# A nanobody against the acidic helix and neighboring strand of a response regulator

How do you hold on to a surface that water already suits so well? Our site includes a helix rich in carboxylates, and a binder that covers them has to replace the hydrogen bonds they make with solvent. Beside the helix lie a strand and a loop, where polar backbone mixes with hydrophobic side chains.

The target is a response regulator from Alphaproteobacteria, with CheY-like receiver, AAA-type ATPase and DNA-binding domains. The binder is a nanobody of 122 residues. Every structure and change in binding here is computed, with nothing measured at the bench.

The target segment: MLSKVLIVEDEPLLRMLAVDLVEEAGFKALEAGDAEAAIILLETEIDIRILLTDIELPGPMDGLKLAAAVRDRWPPIRIIVVSGKQKPEASDLPKGGVFFSKPYDVWEMTDTLHEMAA

The starting nanobody: EVQLVESGGGVVQPGGSLRLSCAASGFTFSSYTMYWYRQAAGIERELIASIYPDGGGYYVDSVKGRFTISRDNSENTMYLQMNSLRAEDTGLYYCASKPPLGGSGNRRPIYWGQGTLVTVSS

This is the structural model for those sequences.
């Protein structure tokens, strides 16, 4: 059974591109368009190893709040946060989280996924 | 200064085996991720295997089951055991290293060896 990466991205084209990247890296991709859908998947799916979330999400919970909740409730899960806007302060990232600015380097993202799942 | 020195390349018949070594110095070997890349004539270098500080490994599909990456942290040395070699495995094999993952996904520097040549021919 492949390790799972939960992708949280509200823009459908960008979500599809992230799915392609994650699957090419050798993972099973799970998709969510917002933080609520992501939490439902986290509560129902087993073997999610990595959260890959955009900061800019619709609704009351953005990707940084989602990342903090995941760090608190599912501490083994590794966290990658992406944004096309201003880089978050280091203190805004959950401990052990990694930030990528959009557009991110596909090779470095793939390598990070492998390092995190190792 | 980071130094990576490959050895063990040579000429081998199809179906044969070779073991490559990469001697490392100038950094805390046990904390770095180590890689083997190869470069066939006219092609960009391609990743073939990775080994992480905790000893977990990753392989591209074309070498999975035939190649084994390993590391000996006490000797600051990484290895690539290559079995069931094929003509398409011919190329220049590079050792590479990357510092530990930090809080930023900014491109980390990659340090390269000079390469060791592997030729698979009858």
């Amino acid at each position: 059974m492949l390790s799972k990466v939960l992708i949280v991205e509200d823009e459908p084209l960008l979500r599809m591109l992230a799915v392609d990247l994650v699957e090419e890296a050798g993972f099973k991709a799970l998709e969510a368009g917002d933080a609520e859908a992501a939490i439902i998947l986290l509560e129902t799916e087993i073997d999610i190893r990595i959260l890959l979330t955009d900061i800019e999400l619709p609704g009351p919970m953005d990707g940084l709040k989602l990342a903090a909740a995941v760090r608190d409730r599912w501490p083994p899960i590794r966290i990658i946060v992406v944004s096309g806007k201003q880089k978050p302060e280091a203190s805004d990232l959950p401990k052990g989280g990694v930030f990528f600015s959009k557009p991110y380097d596909v090779w470095e993202m793939t390598d990070t996924l492998h390092e995190m799942a190792a | 200064e980071v130094q990576l020195v490959e050895s063990g390349g040579g000429v081998v018949q199809p179906g044969g085996s070779l073991r490559l070594s990469c001697a490392a110095s100038g950094f805390t070997f046990s904390s770095y991720t180590m890689y083997w890349y190869r470069q066939a004539a006219g092609i960009e270098r391609e990743l073939i295997a990775s080994i992480y500080p905790d000893g977990g490994g990753y392989y591209v599909d074309s070498v999975k089951g035939r190649f084994t990456i390993s590391r000996d942290n006490s000797e600051n040395t990484m290895y690539l055991q290559m079995n069931s070699l094929r003509a398409e495995d011919t190329g220049l094999y590079y050792c590479a290293s990357k510092p530990p993952l930090g809080g930023s996904g900014n491109r980390r520097p990659i340090y390269w060896g000079q390469g060791t040549l592997v030729t698979v021919s009858s």

Numbering runs sequentially along each chain, without an antibody scheme. At the start, the binder's CDR1 and CDR2 loops meet the target helix around Asp111, His114 and Glu115. Its CDR3 loop brings positive charges to the acids and pairs its backbone with target Phe99, on the strand. Each round makes substitutions in the best design so far, the incumbent, and is ranked against it.

## The strand and the end of the helix

Round one is Tyr58Val + Gly105Leu. Carrying this pair, the binder is predicted to attach less firmly. In the incumbent, Tyr58 of CDR2 rests against target His114, and Gly105 of CDR3 hydrogen-bonds, backbone to backbone, with target Phe99. The variant has no reliable pose. Valine may fall short of the histidine, or leucine may hinder a backbone shape that glycine allows.

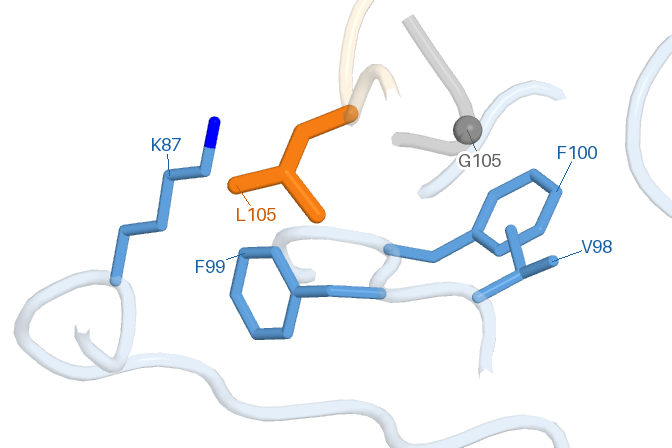
Gly105Leu is laid onto the earlier pose near target Val98, Phe99 and Phe100, with the old side chain gray, the new one orange and target residues blue. These views use one predicted model apiece and draw its polar contacts as dashes; the text counts only contacts that most of the models share.

In round two, the modelled grip of the Tyr58Arg + Lys98Arg variant loosens. The binder's Lys98, in CDR3, lies against target Trp107 and forms salt bridges with Glu108 and Asp111. Arginine keeps that charge in a different shape, while position 58 again gives up its ring. The variant's placement is uncertain, and either change could be responsible.

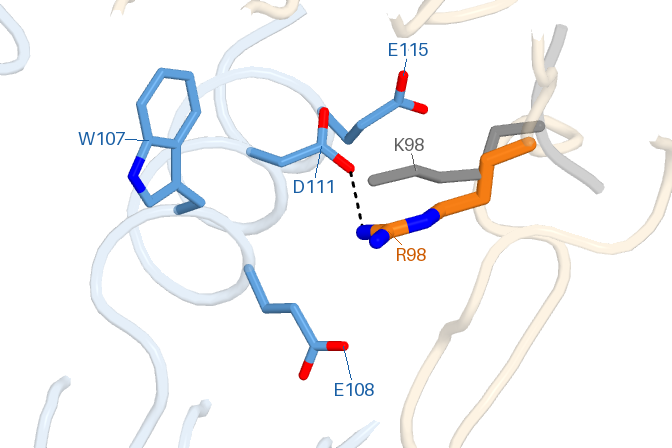
Lys98Arg is shown with target Trp107, Glu108, Asp111 and Glu115.

Round three brings Gly57Thr + Ser104Phe. Predicted binding: improved. Position 57, in CDR2, has no lasting contact before or after. In CDR3, Ser104 only grazes the target, whereas phenylalanine settles against its Lys87, Ala90, Leu93 and Phe99. The binder's Leu101 also gains contact with target Glu115. Covering a hydrophobic patch with the ring is the likely explanation, although neither substitution is tested alone. Both go into the new incumbent.

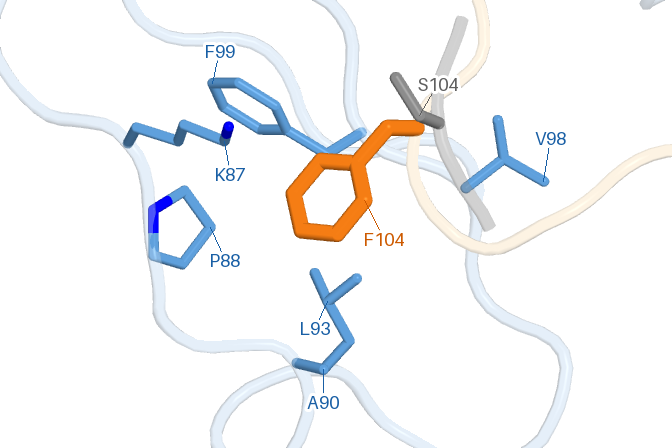
Ser104Phe is shown among target Lys87, Ala90, Leu93 and Phe99.

Were the binder to take on Gly56Arg, our fourth round, the expected result would be a large loss of binding. This CDR2 glycine just brushes target Ala118, past the end of the helix. The variant cannot be placed with confidence; perhaps arginine has no room, or the turn needs glycine's flexibility.

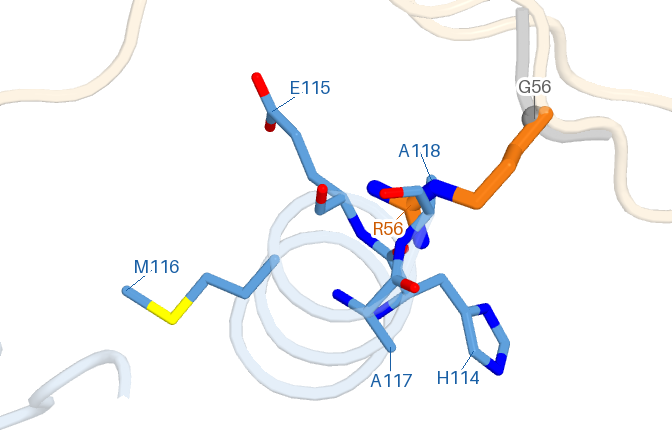
Gly56Arg is laid onto the earlier pose beside target His114 through Ala118.

## Around the target's Trp107 and Leu93

Round five is Pro100Lys + Ile110Lys, both in CDR3. Put simply, the pair makes this binder stick far less tightly in the prediction, with no dependable pose. The binder's Ile110 lies against target Trp107, a nonpolar contact that lysine may serve poorly. Its Pro100 has no stable contact, but could be bracing the loop.

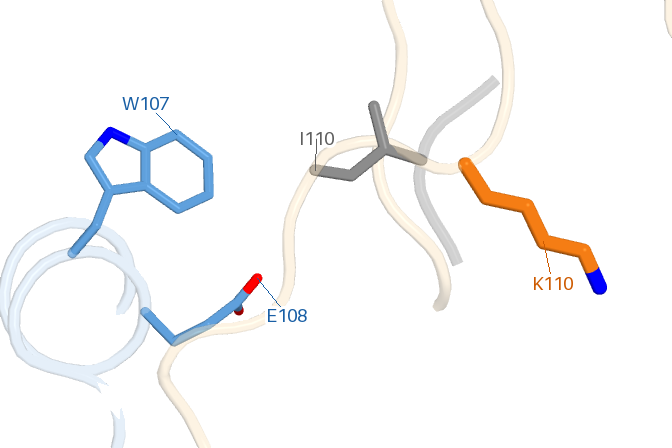
Ile110Lys is laid onto the earlier pose near target Trp107 and Glu108.

Carrying Thr33Trp + Phe104Gln, in round six, the binder is expected to attach far less firmly. Thr33, in CDR1, hydrogen-bonds to target Glu115, and tryptophan replaces its small hydroxyl-bearing side chain with a bulky ring system. Glutamine, meanwhile, offers a polar amide to the patch around target Leu93. Either could hurt, and no trustworthy pose emerges.

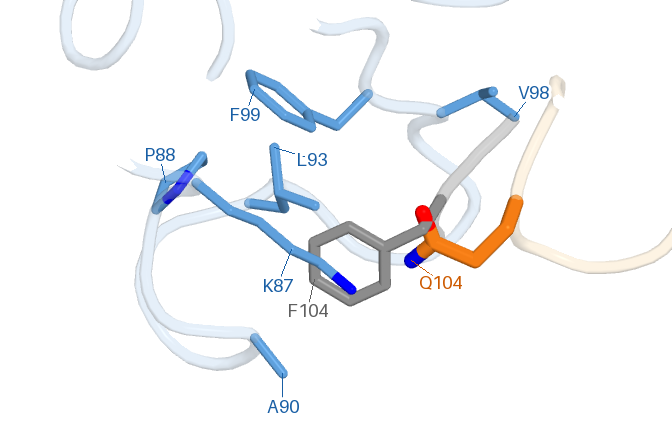
Phe104Gln appears with target Lys87, Ala90, Leu93 and Phe99.

In round seven, the computed grip of the Tyr35Leu + Phe104Pro variant loosens sharply. Tyr35, in CDR1, both touches and hydrogen-bonds to target Asp111, and leucine has no hydroxyl to offer. Proline at binder position 104 removes the ring and restricts the backbone. With the pose unresolved, both remain suspects.

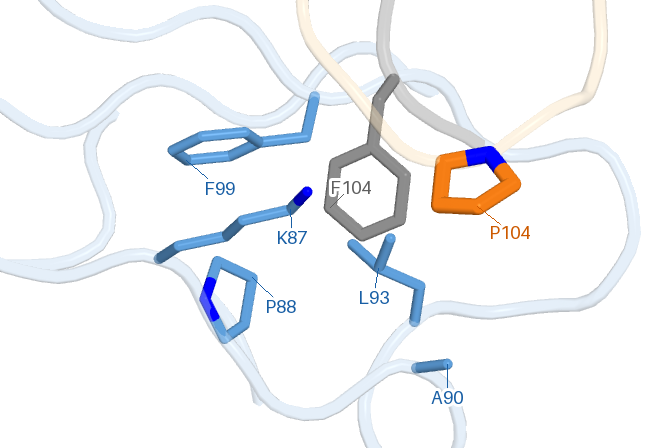
Phe104Pro appears with target Lys87, Pro88, Ala90, Leu93 and Phe99.

Round eight is Phe104Leu alone. Predicted binding: about unchanged. Leucine still reaches target Ala90, Leu93 and Phe99, though contact with Lys87 goes, as does the backbone bond from binder Gly105 to target Phe99. A sizeable hydrophobic side chain seems to suffice here without being aromatic. The incumbent keeps phenylalanine.

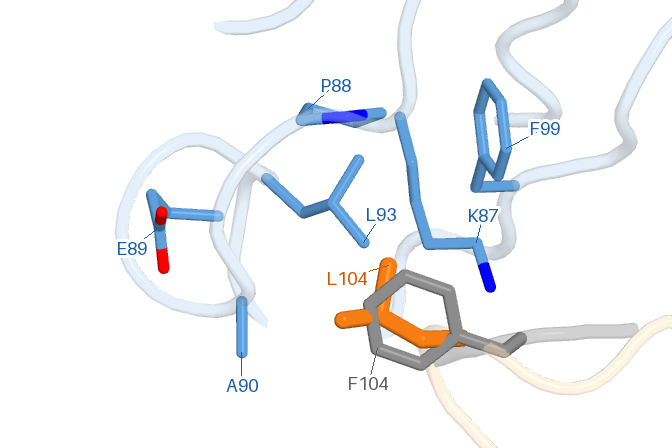
Phe104Leu is drawn beside target Lys87, Ala90, Leu93 and Phe99.

Were the binder to adopt round nine's Lys98Arg + Asn106Arg, the modelled result would be a loss of binding. Arginine at 98 keeps lysine's contacts with target Trp107, Glu108 and Asp111. Further along CDR3, Asn106 rests on target Phe100, while its replacement finds no regular partner. That is the visible difference, but it need not be the cause.

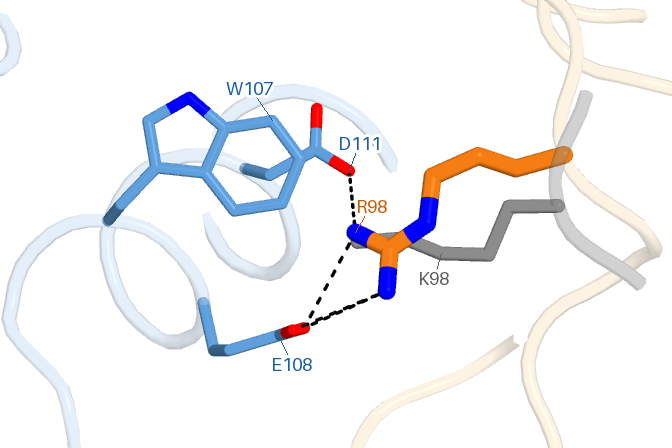
Lys98Arg is drawn beside target Trp107, Glu108 and Asp111.

## The helix face and the strand backbone

Round ten is Tyr52Lys + Phe104Tyr. In plain terms, the binder is predicted to stick much less tightly. Tyr52, in CDR2, hydrogen-bonds to target Asp111 and lies across His114, Glu115 and Ala118. Lysine suits the local charge but probably cannot replace that broad ring. At binder position 104, tyrosine might push a hydroxyl into nonpolar surroundings. There is no convincing pose to help us choose.

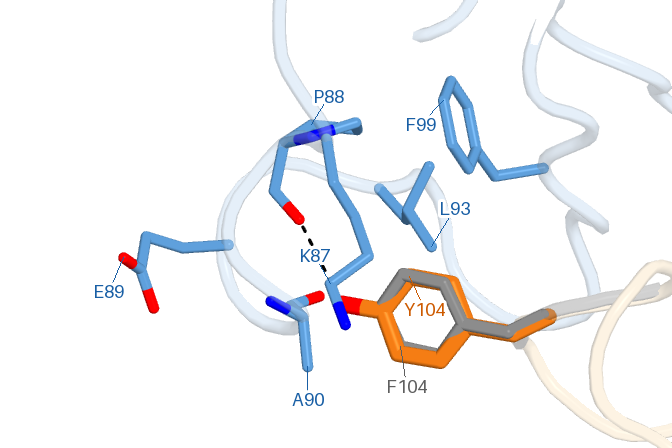
Phe104Tyr is shown near target Lys87, Ala90, Leu93 and Phe99.

With Tyr52Lys + Gly105Leu, in round eleven, the binder is computed to attach far less firmly, and its position is again uncertain. It gives up the same ring on the helix, along with the glycine that pairs with target Phe99. Each substitution has now appeared in two unfavorable pairs, which casts suspicion on both without isolating either.

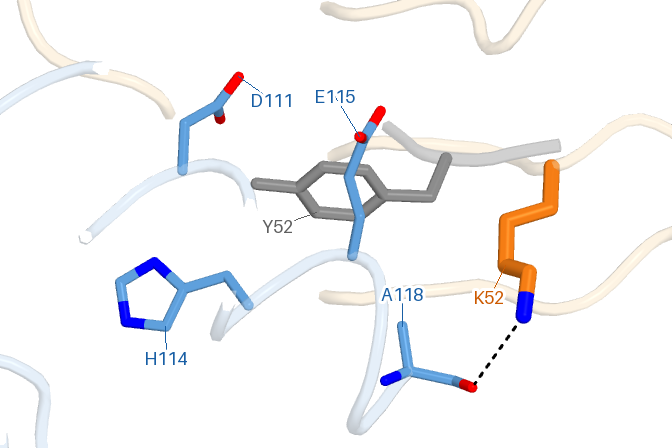
Tyr52Lys is shown near target Asp111, His114, Glu115 and Ala118.

In round twelve, the predicted grip of the Phe104Leu + Asn106Pro variant tightens. Leucine touches target Lys87, Ala90 and Phe99 but loses Leu93, and proline gives up the contact with target Phe100. Other binder residues rearrange: Lys98 trades target Glu108 and Asp111 for Glu115, Leu101 leaves target Val98 and gains a backbone hydrogen bond to Glu115, and Arg107 bonds to the backbone of target Phe99.

Because Phe104Leu alone makes little difference, the gain points to proline, perhaps through a better-suited loop shape. Evidently position 106 need not touch the target. This variant becomes the incumbent.

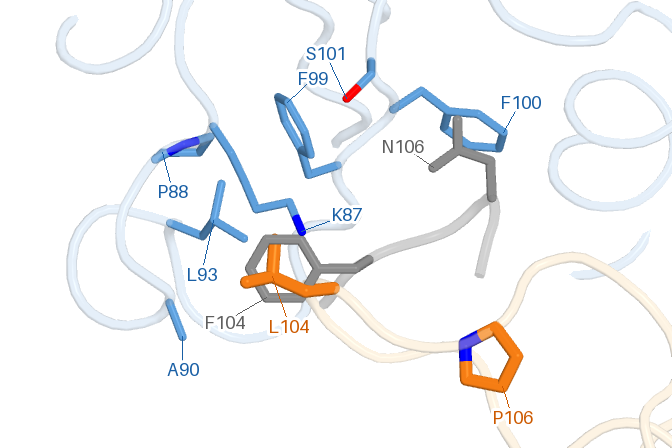
Phe104Leu + Asn106Pro is shown with target Lys87, Ala90, Leu93, Phe99 and Phe100.

## CDR3 between helix and strand

Round thirteen brings Leu101Arg + Arg108His. Expected binding: greatly reduced. The binder's Leu101 nestles against target Thr112, Glu115 and Met116, where a long, charged side chain may fit badly. Its Arg108 forms salt bridges with target Asp105 and Glu108 and leans on Trp107. Histidine, shorter and mostly neutral, is unlikely to do the same, though we have no secure pose to inspect.

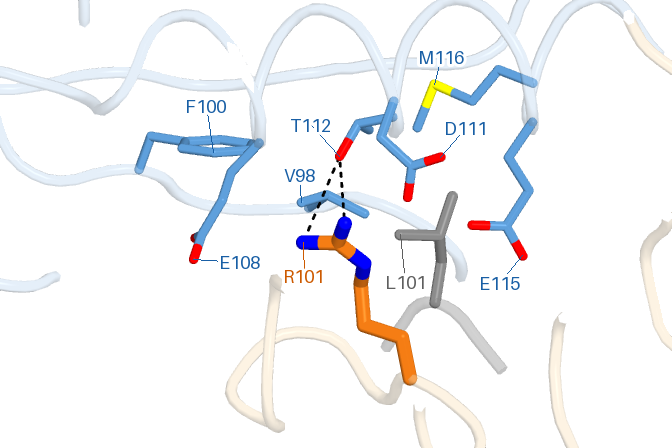
Leu101Arg appears among target Val98, Thr112, Glu115 and Met116.

Were the binder to take on Gly102Ser, as it does in round fourteen, the predicted result would be a large improvement in binding. Glycine and serine alike only skim target Gly97 and Val98, so the contacts do not explain it. Serine might narrow the range of shapes open to CDR3, but that is conjecture. The incumbent now carries Ser102.

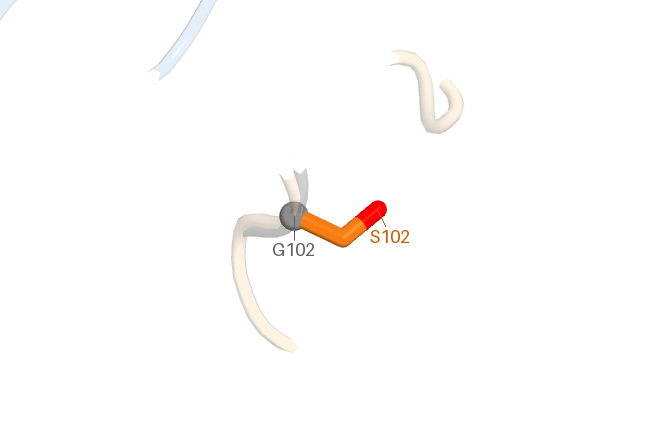
Gly102Ser is shown with no target residue near enough to draw.

Round fifteen is Ser30Lys + Leu104Gly. Put simply, the modelled binder sticks far less tightly. Position 30, in CDR1, has no persistent contact either way. Glycine at 104 loses leucine's packing against target Lys87, Ala90 and Phe99, and the backbone bond from binder Gly103 to that phenylalanine disappears. Binder Leu101 moves from target Met116 to Val98, while binder Arg107 gains a salt bridge to target Glu108. The pattern suggests that a side chain at 104 anchors the surrounding loop.

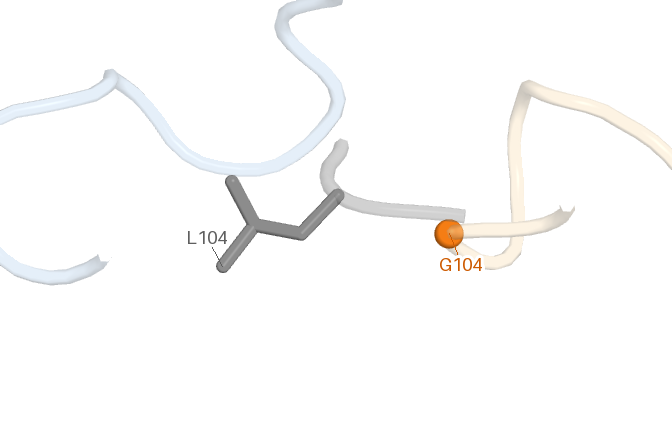
Leu104Gly is shown with the old binder laid onto the new pose and no target residue within drawing distance.

## The rims and center of the site

Carrying Asp54Tyr + Leu104Phe, in round sixteen, the binder is predicted to attach more firmly. In CDR2, Asp54 touches only target Ala118; tyrosine keeps that contact, lies against Glu115 and hydrogen-bonds to the backbone of His114. It also removes a negative charge near an acidic helix. Phenylalanine at 104 adds target Pro88 and Leu93 to leucine's contacts. Either or both may help, and both pass into the incumbent.

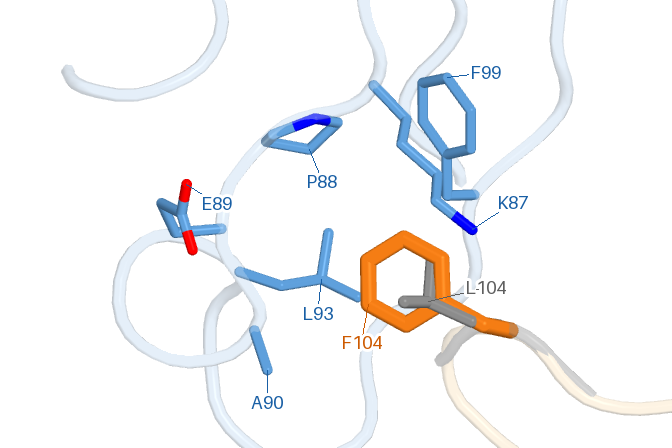
Leu104Phe is drawn with target Lys87, Pro88, Ala90, Leu93 and Phe99.

In round seventeen, the computed grip of the Arg108Gly + Pro109Asn variant loosens greatly. Both original CDR3 residues press against target Trp107, and the arginine also pairs with Asp105 and Glu108. Neither replacement holds a contact. The binder's framework Leu47 loses the tryptophan too, and its Tyr54 lets go of target His114 and Glu115. Binder Lys98 picks up target Trp107 and Glu108, apparently too little to compensate.

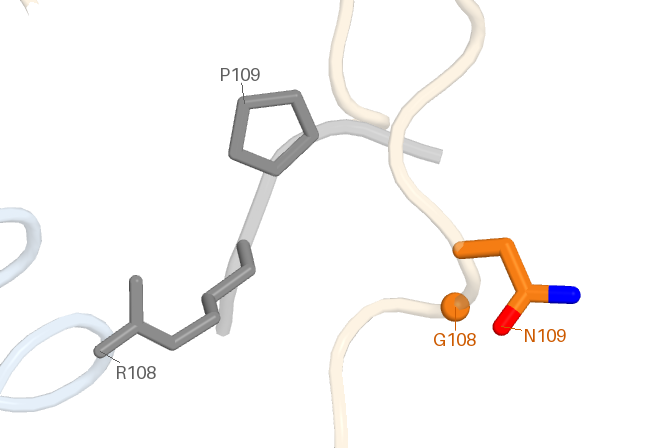
Arg108Gly + Pro109Asn is shown with the old binder laid onto the new pose and no target residue close enough to include.

Round eighteen brings Tyr54Trp + Leu101Asn. Predicted binding: much reduced. Tryptophan keeps only target Glu115 among tyrosine's partners. Asparagine loses target Met116 and scarcely reaches Val98, Thr112 and Glu115. The pose shifts, breaking the hydrogen bonds of binder Thr33 and Tyr52 to the helix, although Lys98 regains salt bridges with target Glu108 and Asp111. Those charge pairs, it seems, cannot make up for the lost fit.

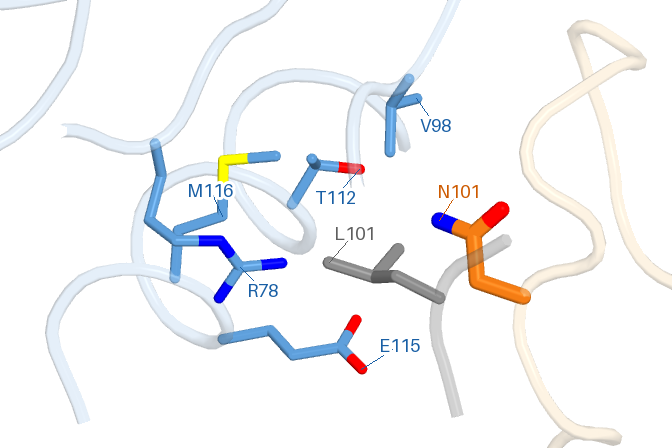
Leu101Asn is drawn with target Arg78, Val98, Thr112, Glu115 and Met116.

Were the binder to accept Leu101Gly + Arg108Val, in round nineteen, the expected result would be a heavy loss of binding. Glycine leaves no side chain to meet target Thr112 and Met116, and valine has no charge for target Asp105 and Glu108. The variant finds no reliable pose, plausibly because hydrophobic packing and charge pairing go together.

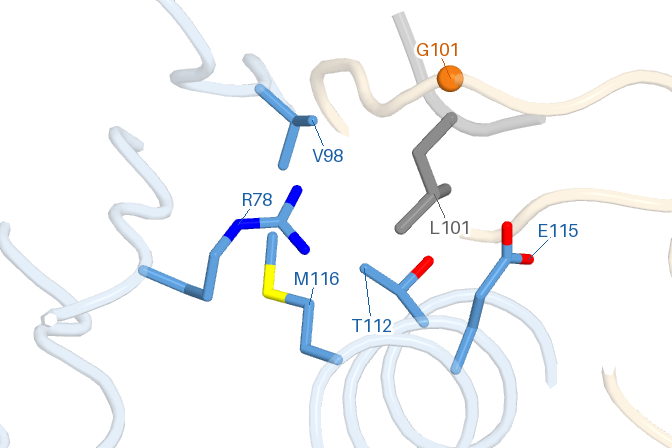
Leu101Gly is laid onto the earlier pose near target Val98, Thr112, Glu115 and Met116.

## The whole interface

The best design in this series is the incumbent from round sixteen. It differs from the start by Asp54Tyr + Gly57Thr + Gly102Ser + Ser104Phe + Asn106Pro. Its predicted binding is far better, and its interface is modelled with confidence.

Its sequence: EVQLVESGGGVVQPGGSLRLSCAASGFTFSSYTMYWYRQAAGIERELIASIYPYGGTYYVDSVKGRFTISRDNSENTMYLQMNSLRAEDTGLYYCASKPPLSGFGPRRPIYWGQGTLVTVSS

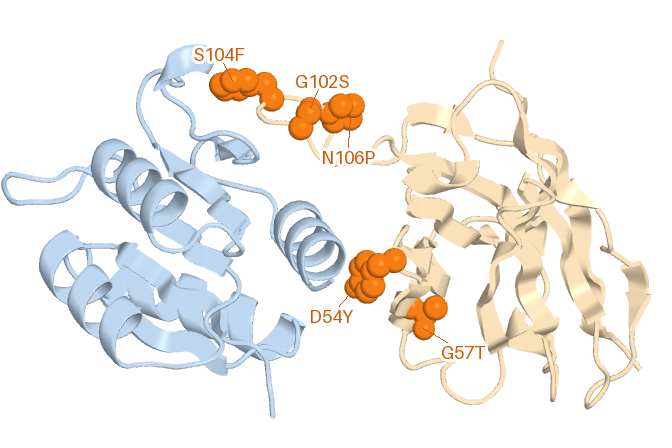
The final complex shows the target in pale blue and the binder in pale orange, with side chains that differ from the start as orange spheres.

So what does this target want? The predictions favor hydrophobic anchors in CDR3: leucine at 101 against target Thr112 and Met116, and phenylalanine or leucine at 104 against target Ala90 and Phe99. Between them, binder Gly103 pairs with the strand's backbone. They also favor serine at 102 and proline at 106, which hardly meet the target and may act through loop shape.

Along the helix, the favored binder answers the acids with hydroxyls from Thr33, Tyr35 and Tyr52 and positive charges from Lys98 and Arg108. Its Tyr54 and Tyr58 cover the helix end, while its Tyr35, Leu47, Arg108 and Pro109 surround target Trp107.

The predictions argue against arginine at binder position 56. They also discourage polar or tiny residues at 101 and 104, leucine at 105, removing the charge at 108 and replacing the interface tyrosines, though these warnings rest on paired substitutions. Even on this acidic surface, every variant that adds a lysine or arginine ranks lower, so the predictions favor keeping the close fit over adding positive charge.